# Recognition of a Basic Surface on Dihydrofolate Reductase by a Two-Helix Minibinder

The surface considered here was dominated by positive charge. On dihydrofolate reductase from Hyphomicrobiales, an enzyme that makes tetrahydrofolate, the binder covered a loop running from Arg20 to Val28, the helix that follows it, with Arg29, Met32, Lys33 and Arg36 exposed, and a short stretch around Ser53 and Asn55. Glu156, on a separate loop, supplied a negative charge at the edge.

Target sequence: MTAPKISLVVAVAQNGIIGRGGALPWRVRGDMKRFRAVTMGKPIIMGRRTWESLNGPLAGRSNLVVTRQEGYEAPGALTASSFDAAVSLAEDEAERLDADEICVIGGAEIFAEALPRASLLHWTEIAAEPEGDVAFPPFERTQWQEISCDRLPTHEGDTAEAVYRLLERR

The binder was a 75-residue minibinder that met this surface with two helices.

Starting binder sequence: MTIKEQIKEVIKEIEKVEKLLEISRKAQEYFRKNPEKQAEYELFKALRIALENILRELSGRLEELWDALEEEEKR

Modelled complex:
């Protein structure tokens, strides 16, 4: 059995913002549906702040939280003291789940650690320029080729349009 | 209330919180520039943090409602 691919799953505004005050500065239902579809049945790796922004573990997925805090309790999730340790746990979880992908879901520091090891980006572009306090880390976009591109459906109450791109490392 | 009606109500609450957050962020920044107003700075910092927590809770509620609506539409 081959090792699972490591992917990042992120929604990014036109100005690079991915968050504000521990939340998203937009509402796009289509992106949430895409996020769920991509991550379901797979291990997901996140940092402590991202974990704390959730209302408990994301169902149907094996939740892994990276934190250096000893004794940190994350009910319903596995904890790891480093990104490398989290990947090792996620590989075991992927085997148990028969999953071929490990999804990294944030925040910015965890994305930065994951980028050198990732082969896929689930890249949702949000058509907005919100104010925010967290941005996606710099990366060399030319090292990535677009495999697919889908304009996400708009719904009542959405604050922006979005395009989902699947990017693969060249 | 239908799931759709609940979604509309939660979005209205979110919009109210977003307006209050903008006000609190501007007030916090205004008082940051005036060291004689440290008490006011701390007040609006605390208000901002509380509003950010409320926004996260409402956003989670909205996601739950979106999931519920998806299940209803599959029937």

In the starting model, the first helix directed Glu15 and Glu18 at the target's Arg27, and its Arg25 lay against the target's Arg20. The second helix placed Arg56 over the glycine loop, Trp66 over Val28, Arg29 and Met32, and the acidic residues Asp67, Glu70 and Glu73 near the target's basic helix.

Every structure described here, and every gain, loss or tie, is a computed estimate, not a measurement. Each mutant was compared with the parent sequence, meaning the best design up to that point; a mutant predicted to bind better became the new parent.

## Arginine in place of Glu63

Glu63, on the binder's second helix, rested against the target's Met32. The mutation reversed its charge.

Binding to the target was what was assessed, and the mutant was predicted to bind much less strongly than the parent sequence, which was retained. The model gave no trustworthy placement for Arg63, so the contacts could not explain the size of the loss.

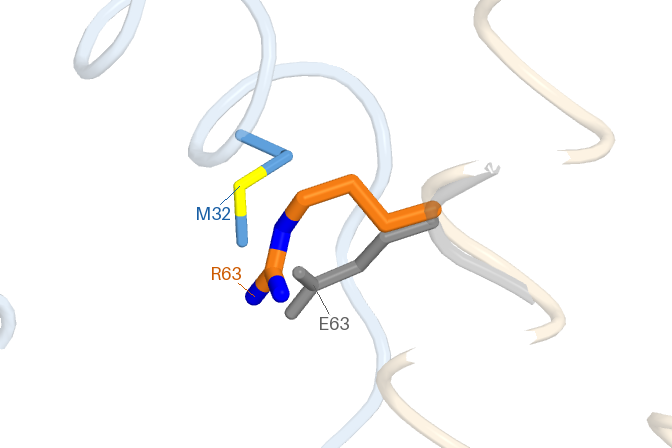
Arginine in place of Glu63 is shown near the target's Met32, with the old side chain in gray, the new one in orange, the target in blue, and the mutant laid onto the earlier pose. The close-ups each come from a single predicted structure, whose polar contacts are dashed; the discussion ignores those that don't recur across predictions.

## Arginine in place of Lys8, with aspartate in place of Glu70

Lys8, near the start of the first helix, made only slight contact with the target's Glu156. Glu70, late in the second helix, formed salt bridges with the target's Arg29 and Lys33.

Compared with the parent sequence, the double mutant was predicted to enhance affinity for the target, and both mutations were carried forward. Arg8 now formed a salt bridge with Glu156 and lay against it. Asp70 kept its salt bridge with Arg29 but only touched Lys33. The firmer pairing at Glu156 may have helped, though the two mutations were not separated.

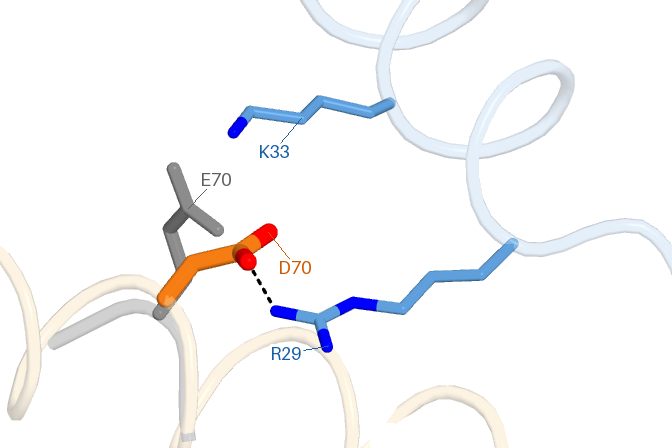
Aspartate in place of Glu70 is shown beside the target's Arg29 and Lys33.

## Aspartate in place of Gly60, with threonine in place of Glu63

Both positions lie on the second helix. Gly60 came only marginally near the target's Asn55, while Glu63 sat against Met32.

In predicted binding, the advantage went to the parent sequence, which was kept. Asp60 remained marginal to Asn55, and Thr63 made little contact with Met32. The smaller threonine probably covered less of the methionine, but the part played by each mutation stayed unresolved.

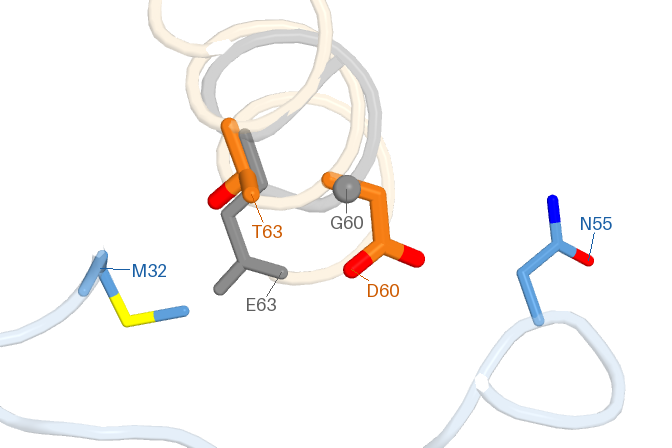
Aspartate in place of Gly60 and threonine in place of Glu63 are shown with the target's Asn55 and Met32.

## Histidine in place of Arg56

Arg56, on the second helix, reached the target's glycine loop. Its side chain hydrogen-bonded to the backbone of Gly21 and touched Gly22 and Ser53.

The consequence for complex formation with the target was a predicted loss, and Arg56 stayed. His56 bonded instead to the backbone of Ser53 and touched that residue alone. The likely reason is that the shorter side chain gave up the contacts with both glycines.

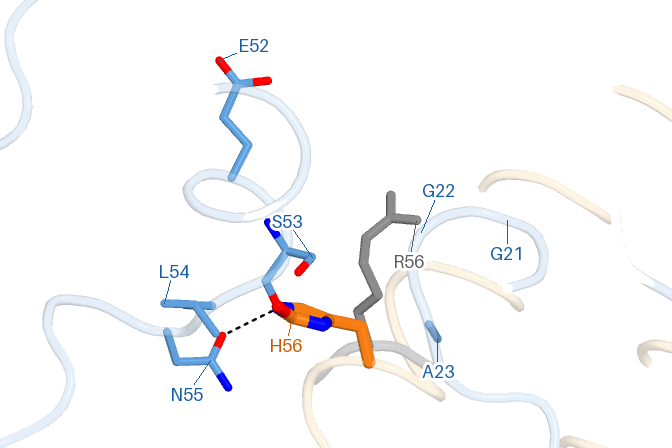
Histidine in place of Arg56 is shown against the target's Gly21, Gly22 and Ser53.

## Leucine in place of Trp66

Trp66 sat near the middle of the second helix's contact surface, where it touched the target's Arg27, Val28, Arg29 and Met32.

For the leucine mutant, the predicted binding affinity declined sharply, and the parent sequence was unchanged. No reliable pose emerged, so the new contacts are unknown. A plausible inference is that leucine, smaller and not aromatic, could not cover the same mixture of apolar and cationic side chains.

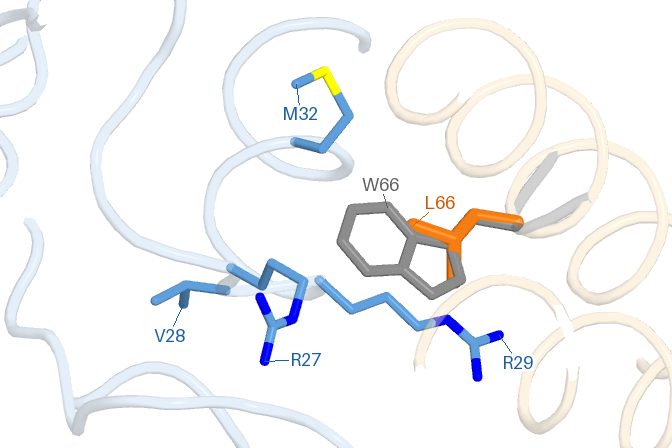
Leucine in place of Trp66 is shown near the target's Arg27, Val28, Arg29 and Met32, with the mutant laid onto the earlier pose.

## Serine in place of Glu22, with methionine in place of Leu69

Glu22, on the first helix, formed a salt bridge with the target's Arg20 but also lay close to the like-charged Glu131. Leu69, on the second helix, lay against the target's Arg29.

On this prediction, the paired mutations would make binding no different, and they were not adopted. Ser22 held no lasting contact with the target, Met69 still touched Arg29, and Arg8 lost its close contact with Glu156. Glu22's attraction to Arg20 may have been offset by repulsion from Glu131, leaving little to lose.

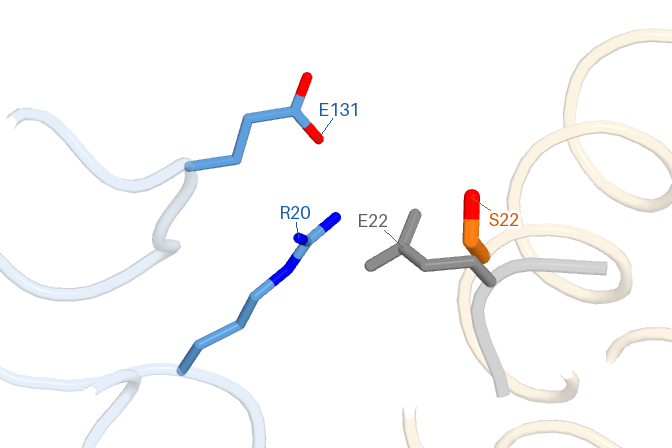
Serine in place of Glu22 is shown near the target's Arg20 and Glu131.

## Aspartate in place of Glu18

Glu18, on the first helix, formed a salt bridge with the target's Arg27. The mutation kept the charge and shortened the side chain.

Assessed for binding to the target, the aspartate mutant was predicted to bind less strongly than the parent sequence, and Glu18 was retained. Asp18 still formed the salt bridge with Arg27, so the contacts did not account for the decline. Side-chain length may have mattered in a way they did not show.

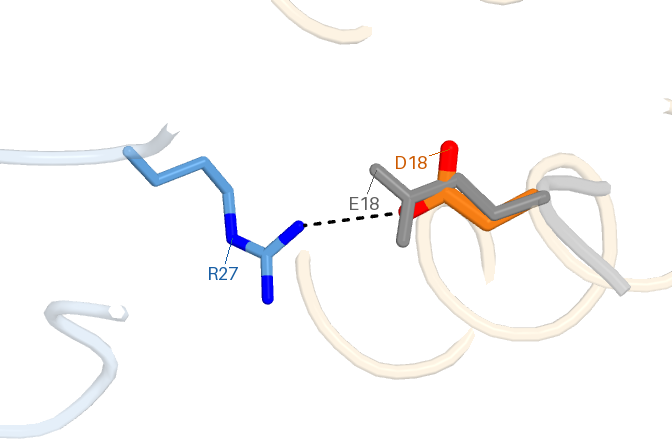
Aspartate in place of Glu18 is shown beside the target's Arg27.

## Glutamine in place of Arg25

Arg25, toward the end of the first helix, lay against the target's Arg20 despite their like charges. Glutamine removed the positive charge.

Compared with the parent sequence, this mutant was predicted to reduce affinity for the target by a large margin, so Arg25 remained. The model did not place Gln25 reliably. Relief of charge repulsion might have been expected to help, and the contacts do not explain why it did not.

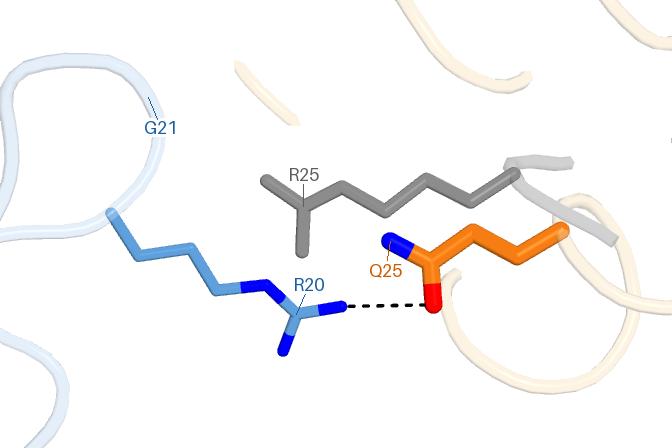
Glutamine in place of Arg25 is shown near the target's Arg20 and Gly21.

## Tyrosine in place of Arg8

Arg8, gained earlier on the first helix, both touched the target's Glu156 and formed a salt bridge with it.

Predicted binding gave the advantage to the parent sequence, and Arg8 was kept. Tyr8 made no stable contact with the target, and Glu22 lost its salt bridge with Arg20 along with its proximity to Glu131. The simplest inference is that neutral tyrosine could not replace the charge pairing with Glu156.

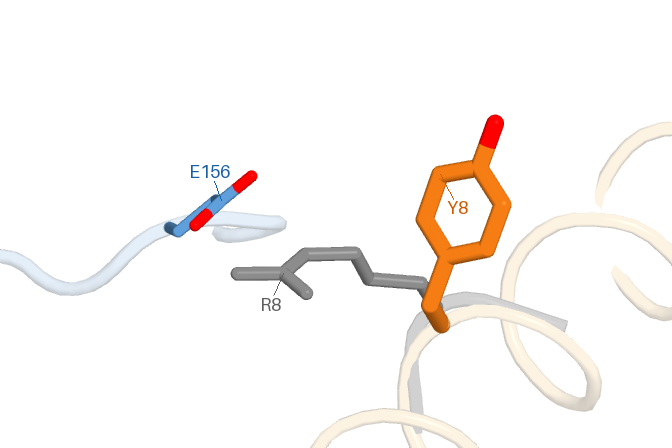
Tyrosine in place of Arg8 is shown near the target's Glu156.

## Lysine in place of Glu22, with leucine in place of Arg56

Glu22 again stood between the target's Arg20, its salt-bridge partner, and the like-charged Glu131. Arg56 hydrogen-bonded to the backbone of Gly21 and touched Gly22 and Ser53.

For complex formation with the target, the predicted consequence was no difference, and the parent sequence stood. Lys22 found no lasting partner. Leu56 lost the hydrogen bond but touched Gly22, Ala23 and Ser53, while Arg8 lost its close contact with Glu156. Apolar contact with Ala23 may have compensated for the lost polar one, although the mutations were tested only together.

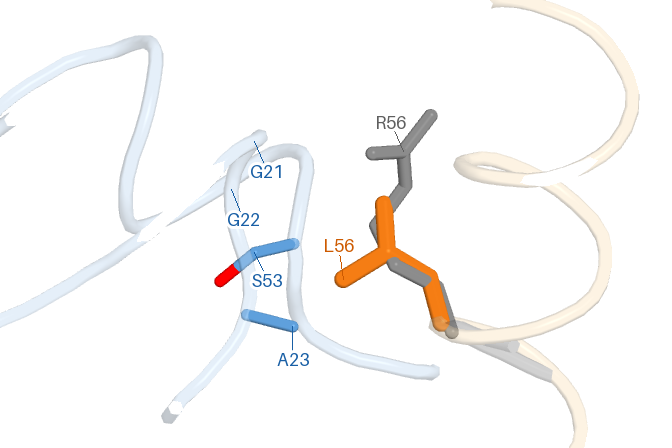
Leucine in place of Arg56 is shown over the target's Gly21, Gly22, Ala23 and Ser53.

## Aspartate in place of Arg25, with aspartate in place of Glu52

Arg25 lay against the target's Arg20, and Glu52, on the second helix, touched Gly21. The first mutation reversed a charge; the second shortened an acidic side chain.

For this double mutant, the predicted binding affinity declined greatly, and neither mutation was kept. Neither aspartate was placed with confidence. An acidic residue facing Arg20 looks favorable on charge alone, so the contacts leave the result unexplained.

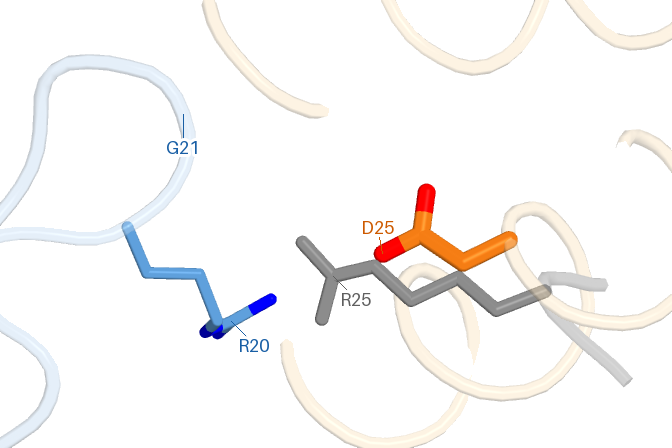
Aspartate in place of Arg25 is shown near the target's Arg20 and Gly21.

## Alanine in place of Glu15

Glu15, on the first helix, formed a salt bridge with the target's Arg27, as Glu18 did.

On this prediction, alanine would make binding weaker, and Glu15 stayed. Ala15 had no stable contact with the target. Elsewhere, Glu71 gained a salt bridge with Arg36, while Arg8 lost its close contact with Glu156. Alanine cannot pair with Arg27, and the new bridge apparently did not compensate.

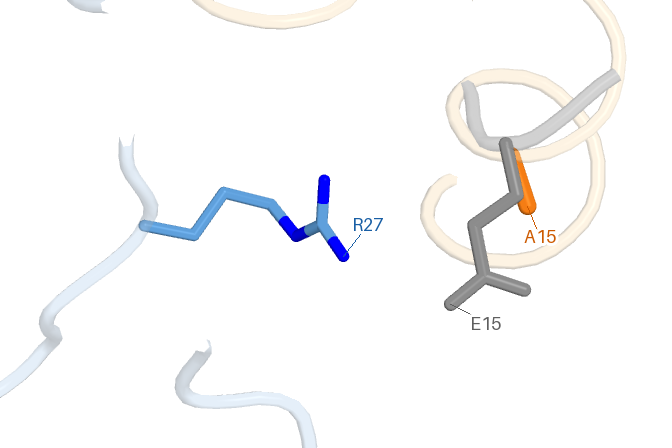
Alanine in place of Glu15 is shown near the target's Arg27.

## Tryptophan in place of Ile14, with threonine in place of Arg56

Ile14, on the first helix, touched the target's Arg27. Arg56 again held the backbone of Gly21 and lay against Gly22 and Ser53.

In the assessment of binding to the target, the double mutant was predicted to bind less strongly than the parent sequence, which was retained. Trp14 still touched Arg27, now joined by Ile11. Thr56 bonded to the backbone of Gly22 and touched Ser53, but no longer reached Gly21; Arg8 also lost its close contact with Glu156. The shorter residue at position 56 may have contributed, but the pair was not separated.

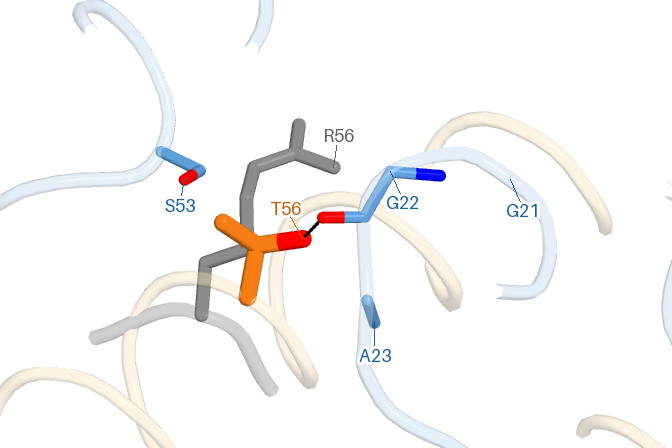
Threonine in place of Arg56 is shown near the target's Gly21, Gly22, Ala23 and Ser53.

## Histidine in place of Arg8, with valine in place of Trp66

Arg8 paired with the target's Glu156, and Trp66 covered Arg27, Val28, Arg29 and Met32.

Compared with the parent sequence, the double mutant was predicted to preserve affinity for the target, and it was not carried forward. The binder adopted a different pose, in which neither His8 nor Val66 made stable contact with the target. The tie therefore says little about either residue in the original arrangement, and the contacts at these two positions do not explain it.

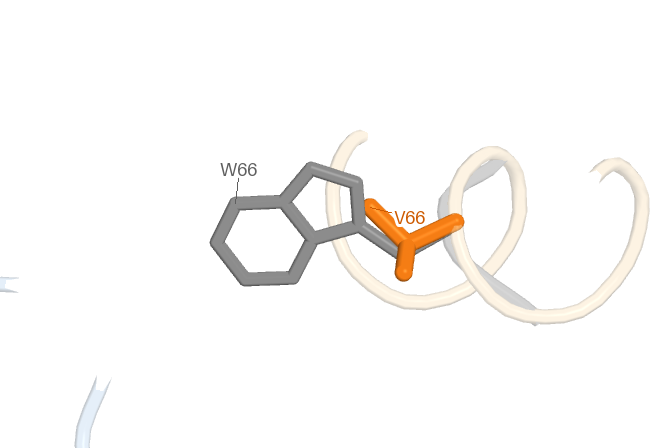
Valine in place of Trp66 is shown with the old binder laid onto the new pose, where no target residue lies close enough to be drawn.

## Glutamine in place of Ser59

Ser59, on the second helix, had no stable contact with the target. Glutamine offered a longer, uncharged polar side chain.

In predicted binding, the advantage went to the mutant, and Gln59 entered the parent sequence. Its side chain hydrogen-bonded to the backbone of Leu24 and lay against that residue. Leu55 and Arg56 both gained contact with Ala23, and Ile11 with Arg27, while Arg8 lost its close contact with Glu156. Glutamine's added length and polarity probably let it use a part of the loop that serine had left untouched.

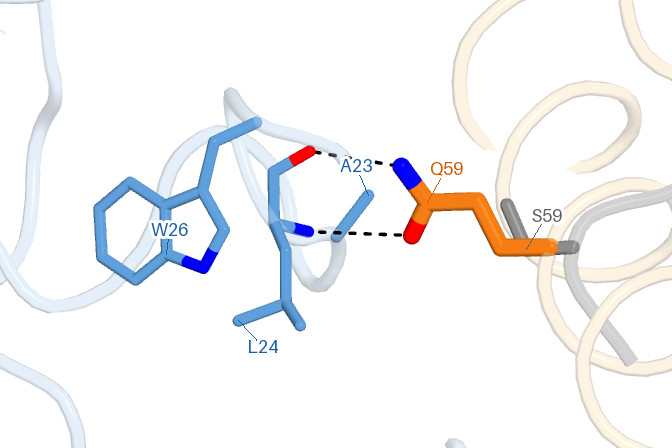
Glutamine in place of Ser59 is shown near the target's Ala23, Leu24 and Trp26.

## Arginine in place of Glu63, with glutamate in place of Asp67

Glu63 lay against the target's Met32, and Asp67, one turn further along the second helix, formed a salt bridge with Arg36. Arginine at position 63 was thus tested again, now with a partner mutation and in a changed parent.

The consequence for complex formation with the target was a predicted gain, and both mutations were carried forward. Arg63 kept contact with Met32 and hydrogen-bonded to the backbone of Leu54. Glu67 kept the salt bridge with Arg36 and lay more closely against it. The longer acidic side chain may have aided that contact, but neither mutation can be credited alone.

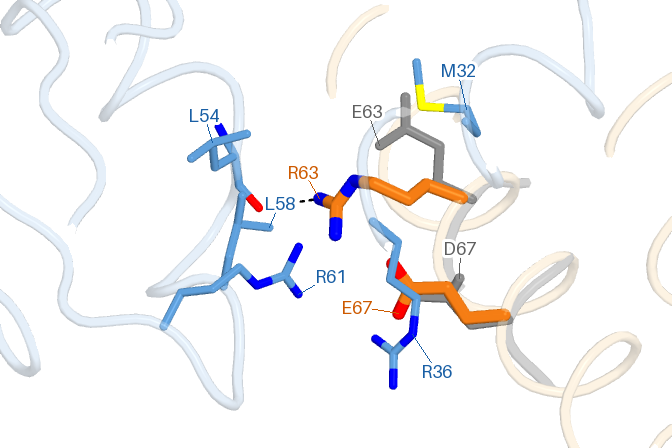
Arginine in place of Glu63 and glutamate in place of Asp67 are shown with the target's Met32, Arg36 and Leu54.

## Phenylalanine in place of Glu71

Glu71, on the second helix, made only slight contact with the target's Arg36.

For the phenylalanine mutant, the predicted binding affinity held steady, and Glu71 was retained. Phe71 lay more fully against Arg36. Its aromatic surface may simply have offset the loss of a negative charge near a basic residue.

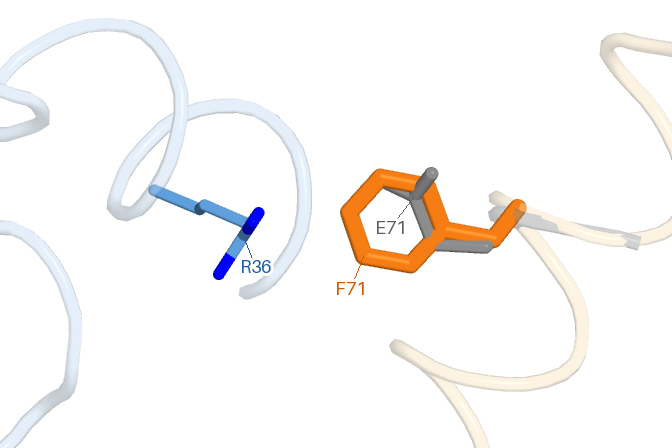
Phenylalanine in place of Glu71 is shown beside the target's Arg36.

## The final design

The overall best design was the parent sequence carrying Arg8, Gln59, Arg63, Glu67 and Asp70. Its predicted binding was far stronger than that of the starting design, and its interface was modelled with confidence.

Final binder sequence: MTIKEQIREVIKEIEKVEKLLEISRKAQEYFRKNPEKQAEYELFKALRIALENILRELQGRLRELWEALDEEEKR

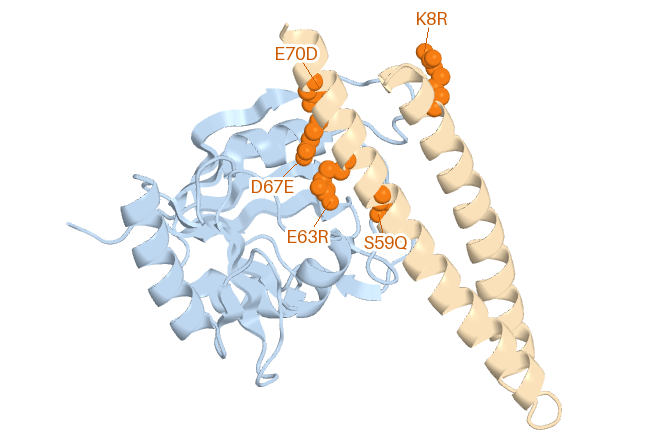
The whole final complex is shown with the target in pale blue, the binder in pale orange, and the side chains that differ from the start as orange spheres.

## What this surface asks of a binder

The predictions favor acidic side chains facing the basic surface. Glutamates at positions 15 and 18 suited the target's Arg27: removing the first, or shortening the second, was unfavorable. Glu67 and Asp70 paired with Arg36 and Arg29 in the final model, but each arrived with another mutation, so its own contribution is uncertain.

Position 66 favored a broad aromatic residue. Leucine was strongly unfavorable there, and valine tied only alongside another mutation and in a different pose. Position 25 favored arginine, even beside the target's Arg20; both replacements were accompanied by large predicted losses, one of them in a double mutant, for reasons the contacts did not reveal.

At the glycine loop, a long polar side chain served well. Gln59 gave the clearest single gain, through the backbone of Leu24. Arg56 was preferable to histidine; threonine fell short and leucine tied, each in a double mutant. At the edge, position 8 favored a positive charge facing Glu156, and tyrosine lost it.

Position 63 depended on context. Arginine was strongly unfavorable in the starting design, yet part of a gain beside Glu67 in a later parent. Positions 22, 69 and 71 appeared more tolerant, though the first two were never tested alone.

The predictions advise against removing acidic partners of Arg27, shrinking Trp66 or replacing Arg25. They also caution against judging a charge by its nearest neighbor alone.